User: Here is the target, a NIL domain-containing protein: MVLNIVKNNQEVSDIAGCVKEVFGNSDVSVKKDYGISVDIAVIGENGLHSLEGLKELESYFNDYDIRIW

And the starting nanobody: EVQLLESGGGLVQAGDSLRLSCAASGRTSSIKIMGWFRQAPGKEREFVAAIGLRSGTTYYADSVKGRFTISRDNAKNTVYLQMNSLKPEDTAIYYCAALLSPPYSKFRNPDGLDYWGQGTQVTVSS

A model of the two together, with the target as the first chain:
């Protein structure tokens, strides 16, 4: 799964850290920084746990700042 | 409810090291992020460092990056701030804080934190 997250003046390392709090360190990596947004790969999740994780992730960021590829 | 107890503050000379501790008690399993803020006389409370308790990811203010290290001991519900190469500018009351409520990305903003310790004084003389 690849997440695109709008940075909103946050550092990429902060954004990736929040994703790691949800999905775990070993499953999360920064793929590409576009300037205003960043792609973050989340690896090894099954479908049900991915949906629960995405709902939790909405607690970290503003509602429309997250896209799934 | 969460209670935070800081320790380890004191008077040191420029270039010295100091280690702060913050022990959490109460409903500690609900804590997502713990961190340190500081407030110098006449200034606003500012972010120093934070650690995600699930992931262990660390975050630092630019002014302390490379000098300070935050760490955790989940078995003791305690976070530590190792402060090396201390400068007079580091003189402040250091507060431990805990974040339990969303949005959790607000951990750098003091207005977003849910619980605070009483603070420990760090004084760095030249």
């Amino acid at each position: 799964m690849v997440l695109n997250i709008v940075k909103n003046n946050q550092e990429v390392s902060d954004i990736a850290g929040c994703v790691k709090e949800v999905f775990g360190n070993s499953d999360v990596s920064v793929k590409k920084d576009y300037g205003i947004s960043v792609d973050i790969a989340v690896i090894g999740e099954n479908g049900l746990h991915s949906l629960e994780g995405l709902k939790e992730l909405e607690s970290y960021f503003n509602d429309y700042d997250i896209r799934i590829w | 409810e969460v209670q935070l107890l800081e320790s380890g503050g004191g008077l040191v000379q420029a270039g010295d090291s100091l280690r702060l501790s913050c022990a959490a008690s109460g409903r500690t399993s609900s804590i997502k992020i713990m961190g340190w803020f500081r407030q110098a006389p006449g200034k606003e409370r500012e972010f120093v460092a934070a650690i995600g308790l699930r992931s262990g990811t660390t975050y630092y203010a630019d002014s302390v990056k490379g000098r300070f290290t935050i760490s955790r001991d989940n078995a003791k519900n305690t976070v530590y701030l190792q402060m090396n190469s201390l400068k007079p500018e580091d003189t402040a009351i250091y507060y431990c804080a805990a974040l339990l409520s969303p949005p959790y990305s607000k951990f750098r903003n003091p207005d977003g934190l849910d619980y605070w310790g009483q603070g420990t004084q760090v004084t760095v003389s030249s």

How does it sit on the target?

Expert: It has no reliably predicted placement. Every structure and binding effect here is computed by a model, not measured. Numbering runs sequentially along each chain, and each step changes the incumbent, the best design so far.

User: What does G56M in CDR2 do?

Expert: Binder Gly56 has no dependable contacts, and predicted binding stays about level. The methionine only grazes target Glu21, probably too little to anchor anything, so the change is dropped.

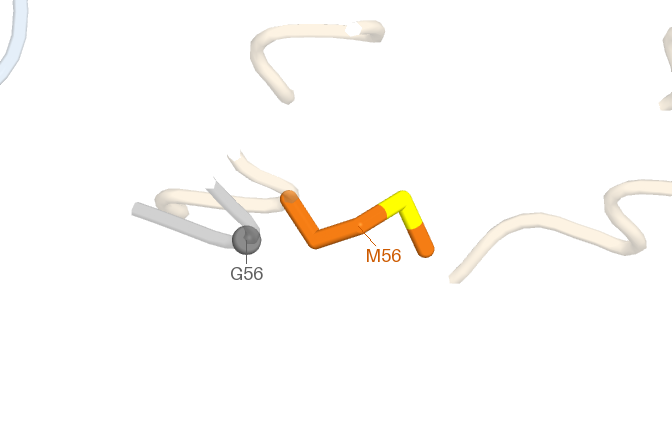
G56M, with no target residue near enough to draw; close-ups show old side chains in gray, new ones in orange and target residues in blue. Here and below, any dashes link polar atoms that lie close in one sampled model; the text goes by what most predictions agree on, which may be fewer bonds.

User: And R108M, in CDR3?

Expert: Binder Arg108 has no known partner either. The change is predicted to diminish binding and is discarded. The nanobody remains unsettled, so contacts cannot explain why.

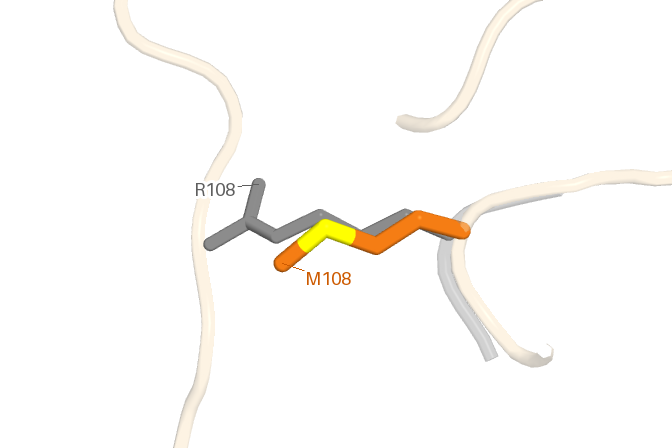
R108M, with the old binder laid onto the new pose and no target residue in drawing range.

User: What about S55N in CDR2?

Expert: Binder Ser55 likewise lacks defined contacts. The predicted effect is strongly positive, making this the incumbent. Asn55 packs against target Glu21 and Gly24, hydrogen-bonds to the backbone of Glu21 and Val22, and also binds Glu21 through its own backbone. Its amide plausibly caps the end of a target helix, where backbone groups need partners.

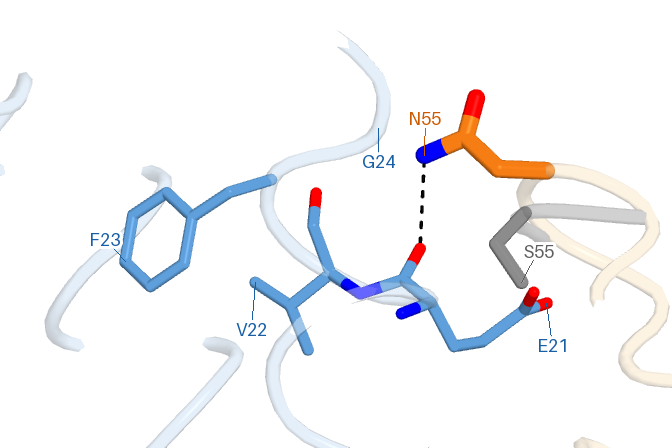
S55N near target Glu21, Val22 and Gly24, with the old binder laid onto the new pose.

User: What happens next door with R54Y?

Expert: Binder Arg54 forms a salt bridge with target Glu52, hydrogen-bonds to Glu21 and Val22, and packs on those two and Glu56. Tyrosine is predicted to weaken binding greatly, so arginine stays. The pose becomes uncertain, probably because this acidic patch suits a flexible positive side chain better than a neutral ring.

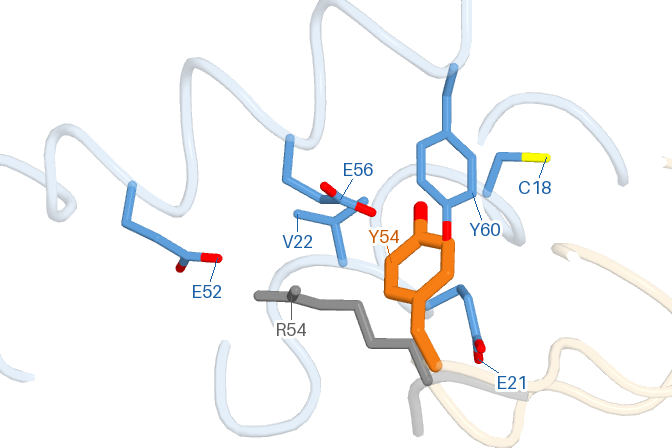
R54Y laid onto the earlier pose, near target Glu21, Val22, Glu52 and Glu56.

User: How does P103F fare in CDR3?

Expert: Binder Pro103 rests against target Phe61. The predicted effect is strongly negative, and proline remains. No reliable placement survives, perhaps because the loop needs proline's rigidity or cannot fit the larger ring.

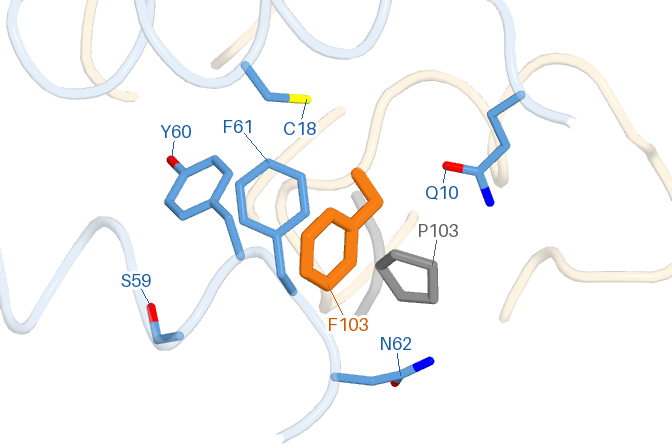
P103F laid onto the earlier pose, near target Ser59, Tyr60 and Phe61.

User: And L113Y, further along CDR3?

Expert: Binder Leu113 has no consistent target contact. The change is predicted to boost binding and joins S55N in the incumbent. Tyr113 makes no lasting contact either, but binder Pro102 moves from target Phe61 to Ser59, and binder Tyr104 gains packing and a backbone hydrogen bond with Ser59. Binder Lys32 and Ser105 lose some packing. The benefit seems indirect, through repositioning CDR3.

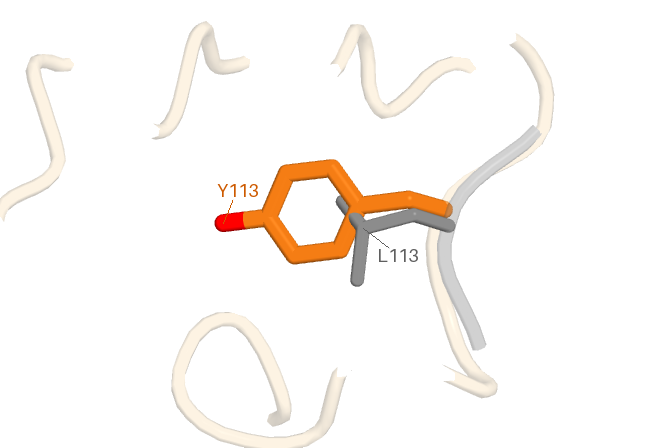
L113Y, with the old binder laid onto the new pose and no target residue close enough to draw.

User: What does F107L do in that loop?

Expert: Binder Phe107 packs on target Asp14. Leucine is predicted to diminish binding sharply and is rejected. It merely brushes target Cys18, suggesting that it cannot replace the ring's flat surface against Asp14.

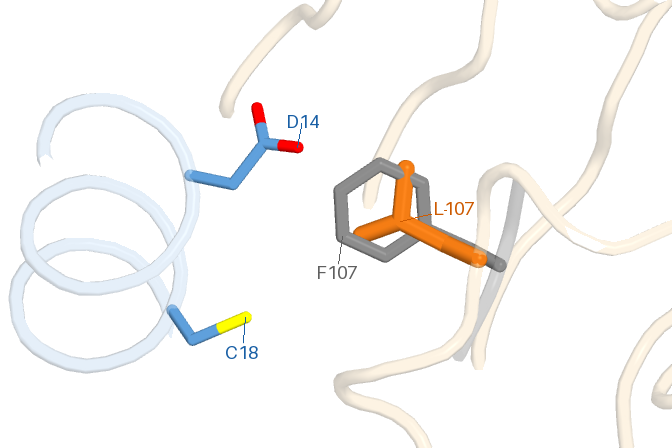
F107L beside target Asp14 and Cys18.

User: What if N55S restores the serine?

Expert: Binder Asn55 currently packs on target Glu21 and Gly24 and hydrogen-bonds to Glu21, including its backbone. Reverting has a large negative predicted effect, so asparagine stays. Serine still bonds to Glu21 but loses the target backbone and Gly24, supporting the idea that the longer amide caps the helix.

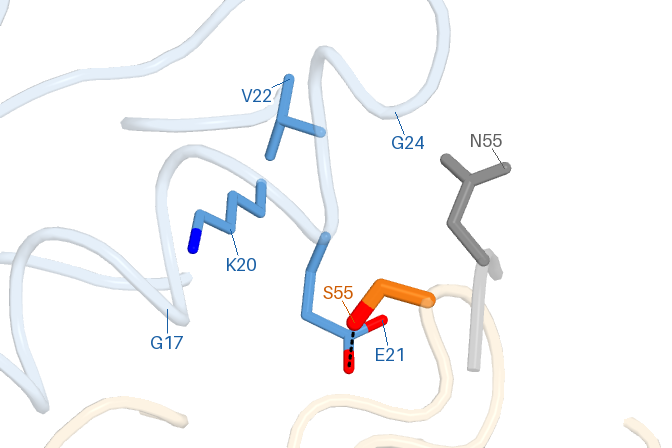
N55S beside target Glu21, Val22 and Gly24.

User: What about G52Y in CDR2?

Expert: Binder Gly52 lies just within reach of target Glu21. Tyrosine is predicted to weaken binding severely and is not kept. The nanobody loses its defined placement, probably for lack of room.

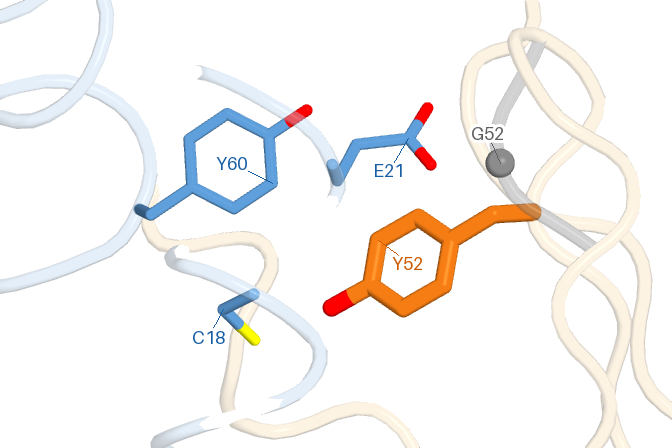
G52Y near target Cys18, Glu21 and Tyr60.

User: And G52M?

Expert: Replacing the same lightly touching glycine, methionine is predicted to diminish binding greatly, so Gly52 remains. Met52 packs on target Cys18, Glu21 and Tyr60, but binder Leu53 loses its backbone bond to Glu21, and salt bridges rearrange. Both substitutions suggest that bulk here disturbs the close fit of CDR2.

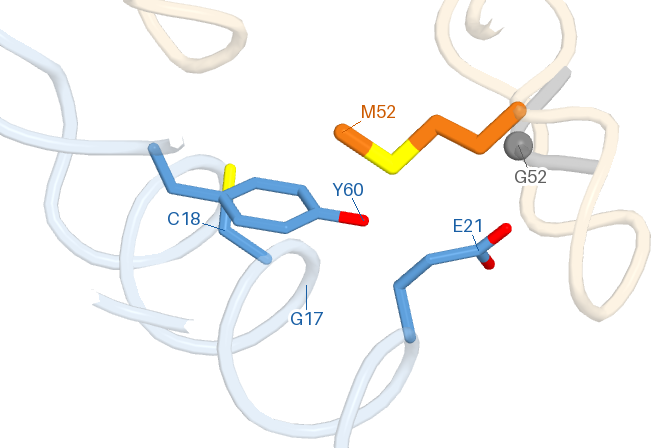
G52M among target Gly17, Cys18, Glu21 and Tyr60.

User: What does Y104D do in CDR3?

Expert: Binder Tyr104 packs on target Ser59 and Tyr60, with a backbone-to-backbone bond to Ser59. The predicted effect is negative, and the incumbent stands. Asp104 bonds instead to target Asn8, Asn62 and the Tyr60 backbone, and lies near Asp65. Charge repulsion and the lost Ser59 bond may outweigh those gains.

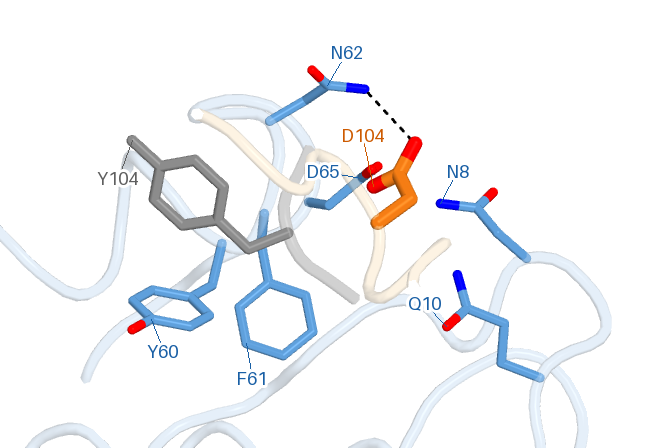
Y104D near target Asn8, Tyr60, Asn62 and Asp65, with the old binder laid onto the new pose.

User: How about T57S in CDR2?

Expert: Binder Thr57 packs on target Gly17 and Glu21 and hydrogen-bonds to Glu21. Serine is predicted to weaken binding, so threonine stays. Ser57 still bonds to Glu21 and adds a bond to the Gly17 backbone, but loses the Glu21 backbone bond and the packing on Gly17. Threonine's methyl probably makes the fit snugger.

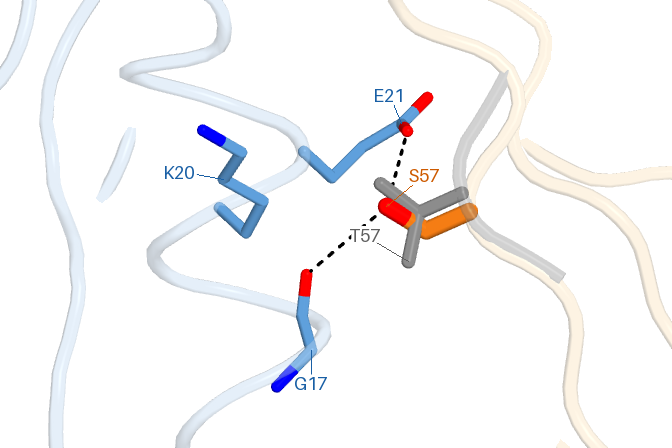
T57S beside target Gly17, Lys20 and Glu21.

User: And P103A?

Expert: In this incumbent, binder Pro103 only skims target Ser59 and Tyr60. Alanine has a strongly negative predicted effect and is discarded. It skims the same residues, but binder Tyr104 loses its hold on both. Since small and large replacements both suffer, proline likely matters for loop shape.

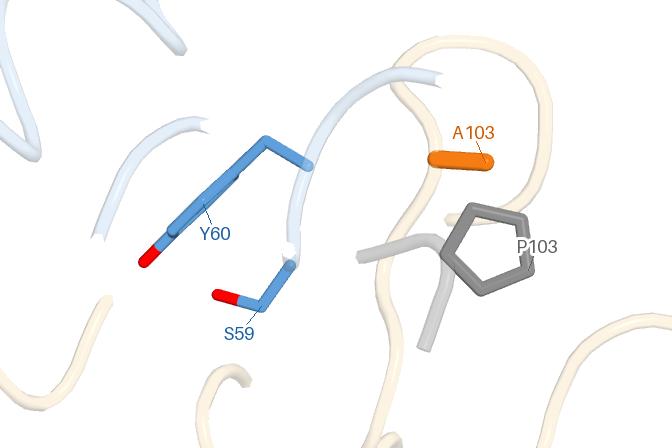
P103A beside target Ser59 and Tyr60.

User: What does a positive charge do, with Y104K?

Expert: This replaces binder Tyr104, which lies against target Ser59 and Tyr60. Lysine is predicted to diminish binding substantially and is dropped. It finds no stable partner, and binder Ser105 loses its hydrogen bonds to the Tyr60 backbone, suggesting that the segment is displaced.

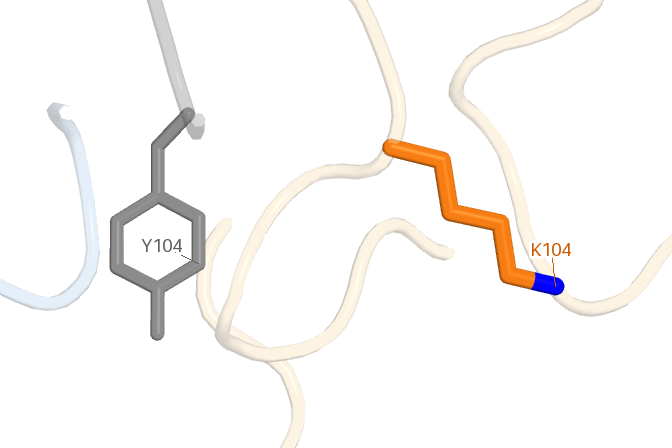
Y104K, with the old binder laid onto the new pose and no target residue near enough to draw.

User: And Y104A?

Expert: This removes binder Tyr104's ring from beside target Ser59 and Tyr60. Predicted binding is essentially unchanged, and the incumbent keeps tyrosine. Ala104 preserves the backbone bond to Ser59 and packing on Tyr60. Both charged variants lose that bond, so backbone position appears more important than the ring.

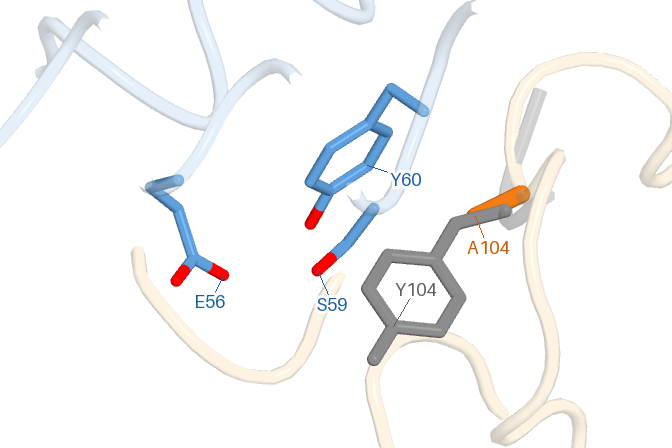
Y104A near target Glu56, Ser59 and Tyr60.

User: What about P102T in the same loop?

Expert: Binder Pro102 packs on target Ser59. The predicted effect is negative, so proline stays. Thr102 shifts to target Phe61 and Asn62, while binder Tyr104 loses its Ser59 and Tyr60 contacts. This proline, too, probably keeps the loop aligned.

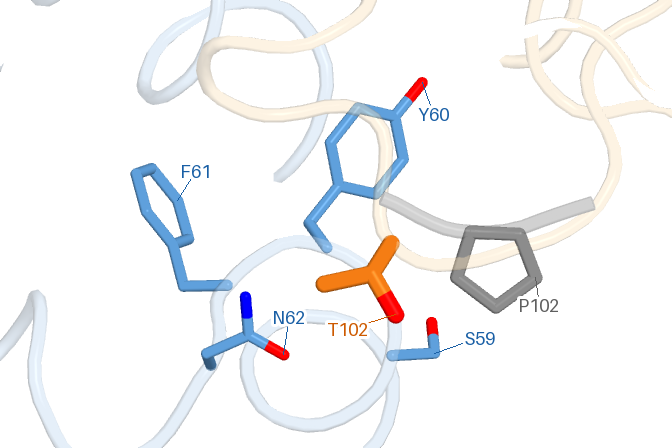
P102T near target Ser59, Tyr60, Phe61 and Asn62.

User: What does F107W do?

Expert: Binder Phe107 sits against target Asp14. Tryptophan is predicted to weaken binding markedly and is rejected. It still packs on Asp14, but binder Tyr59 loses its hydrogen bond to the target Cys18 backbone. With leucine also disfavored, the site seems sensitive to size and shape.

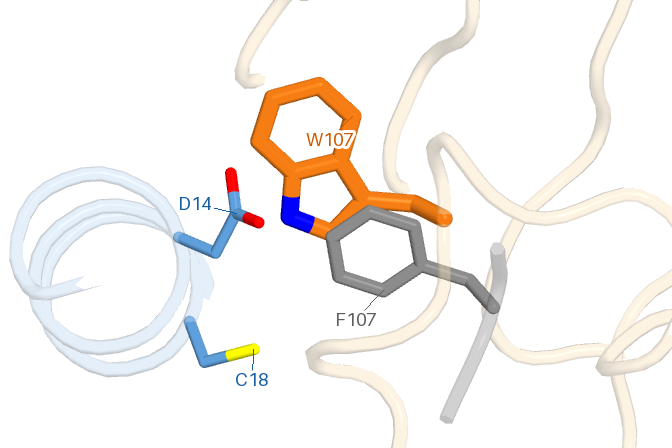
F107W beside target Asp14 and Cys18.

User: Which design comes out best?

Expert: The one carrying S55N and L113Y, with a confidently modelled interface and far stronger predicted binding than the start: EVQLLESGGGLVQAGDSLRLSCAASGRTSSIKIMGWFRQAPGKEREFVAAIGLRNGTTYYADSVKGRFTISRDNAKNTVYLQMNSLKPEDTAIYYCAALLSPPYSKFRNPDGYDYWGQGTQVTVSS

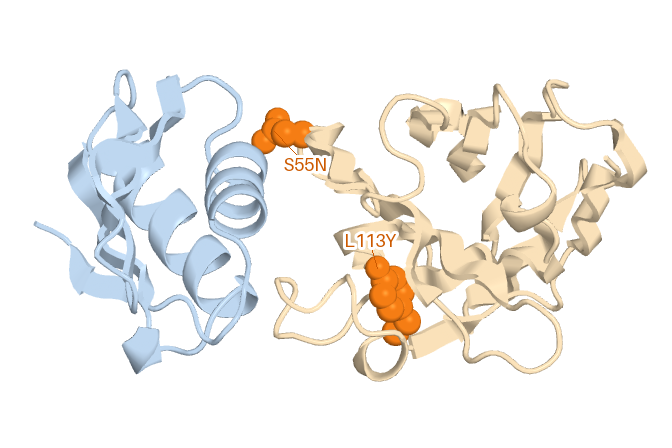
The final complex, with the target pale blue, the binder pale orange and side chains differing from the start as orange spheres.

User: So what does this target want from a binder?

Expert: The predictions favor a CDR2 that surrounds target Glu21 with hydrogen bonds, many from the backbone of binder residues 53 to 57. That loop prefers an amide at 55, threonine at 57 and glycine at 52. Positive side chains meet the target's acids: binder Arg54 pairs with Glu52, Lys32 with Glu56 and Arg108 with Asp14.

In CDR3, the predictions favor prolines at 102 and 103, apparently aligning the backbone of 104 and 105 with target Ser59 and Tyr60. Position 104 accepts tyrosine or alanine, 107 prefers phenylalanine against target Asp14, and tyrosine at 113 seems to help indirectly. They disfavor bulk at binder position 52, charge at 104, and replacing Arg54, either proline or Phe107, even when a substitution adds contacts.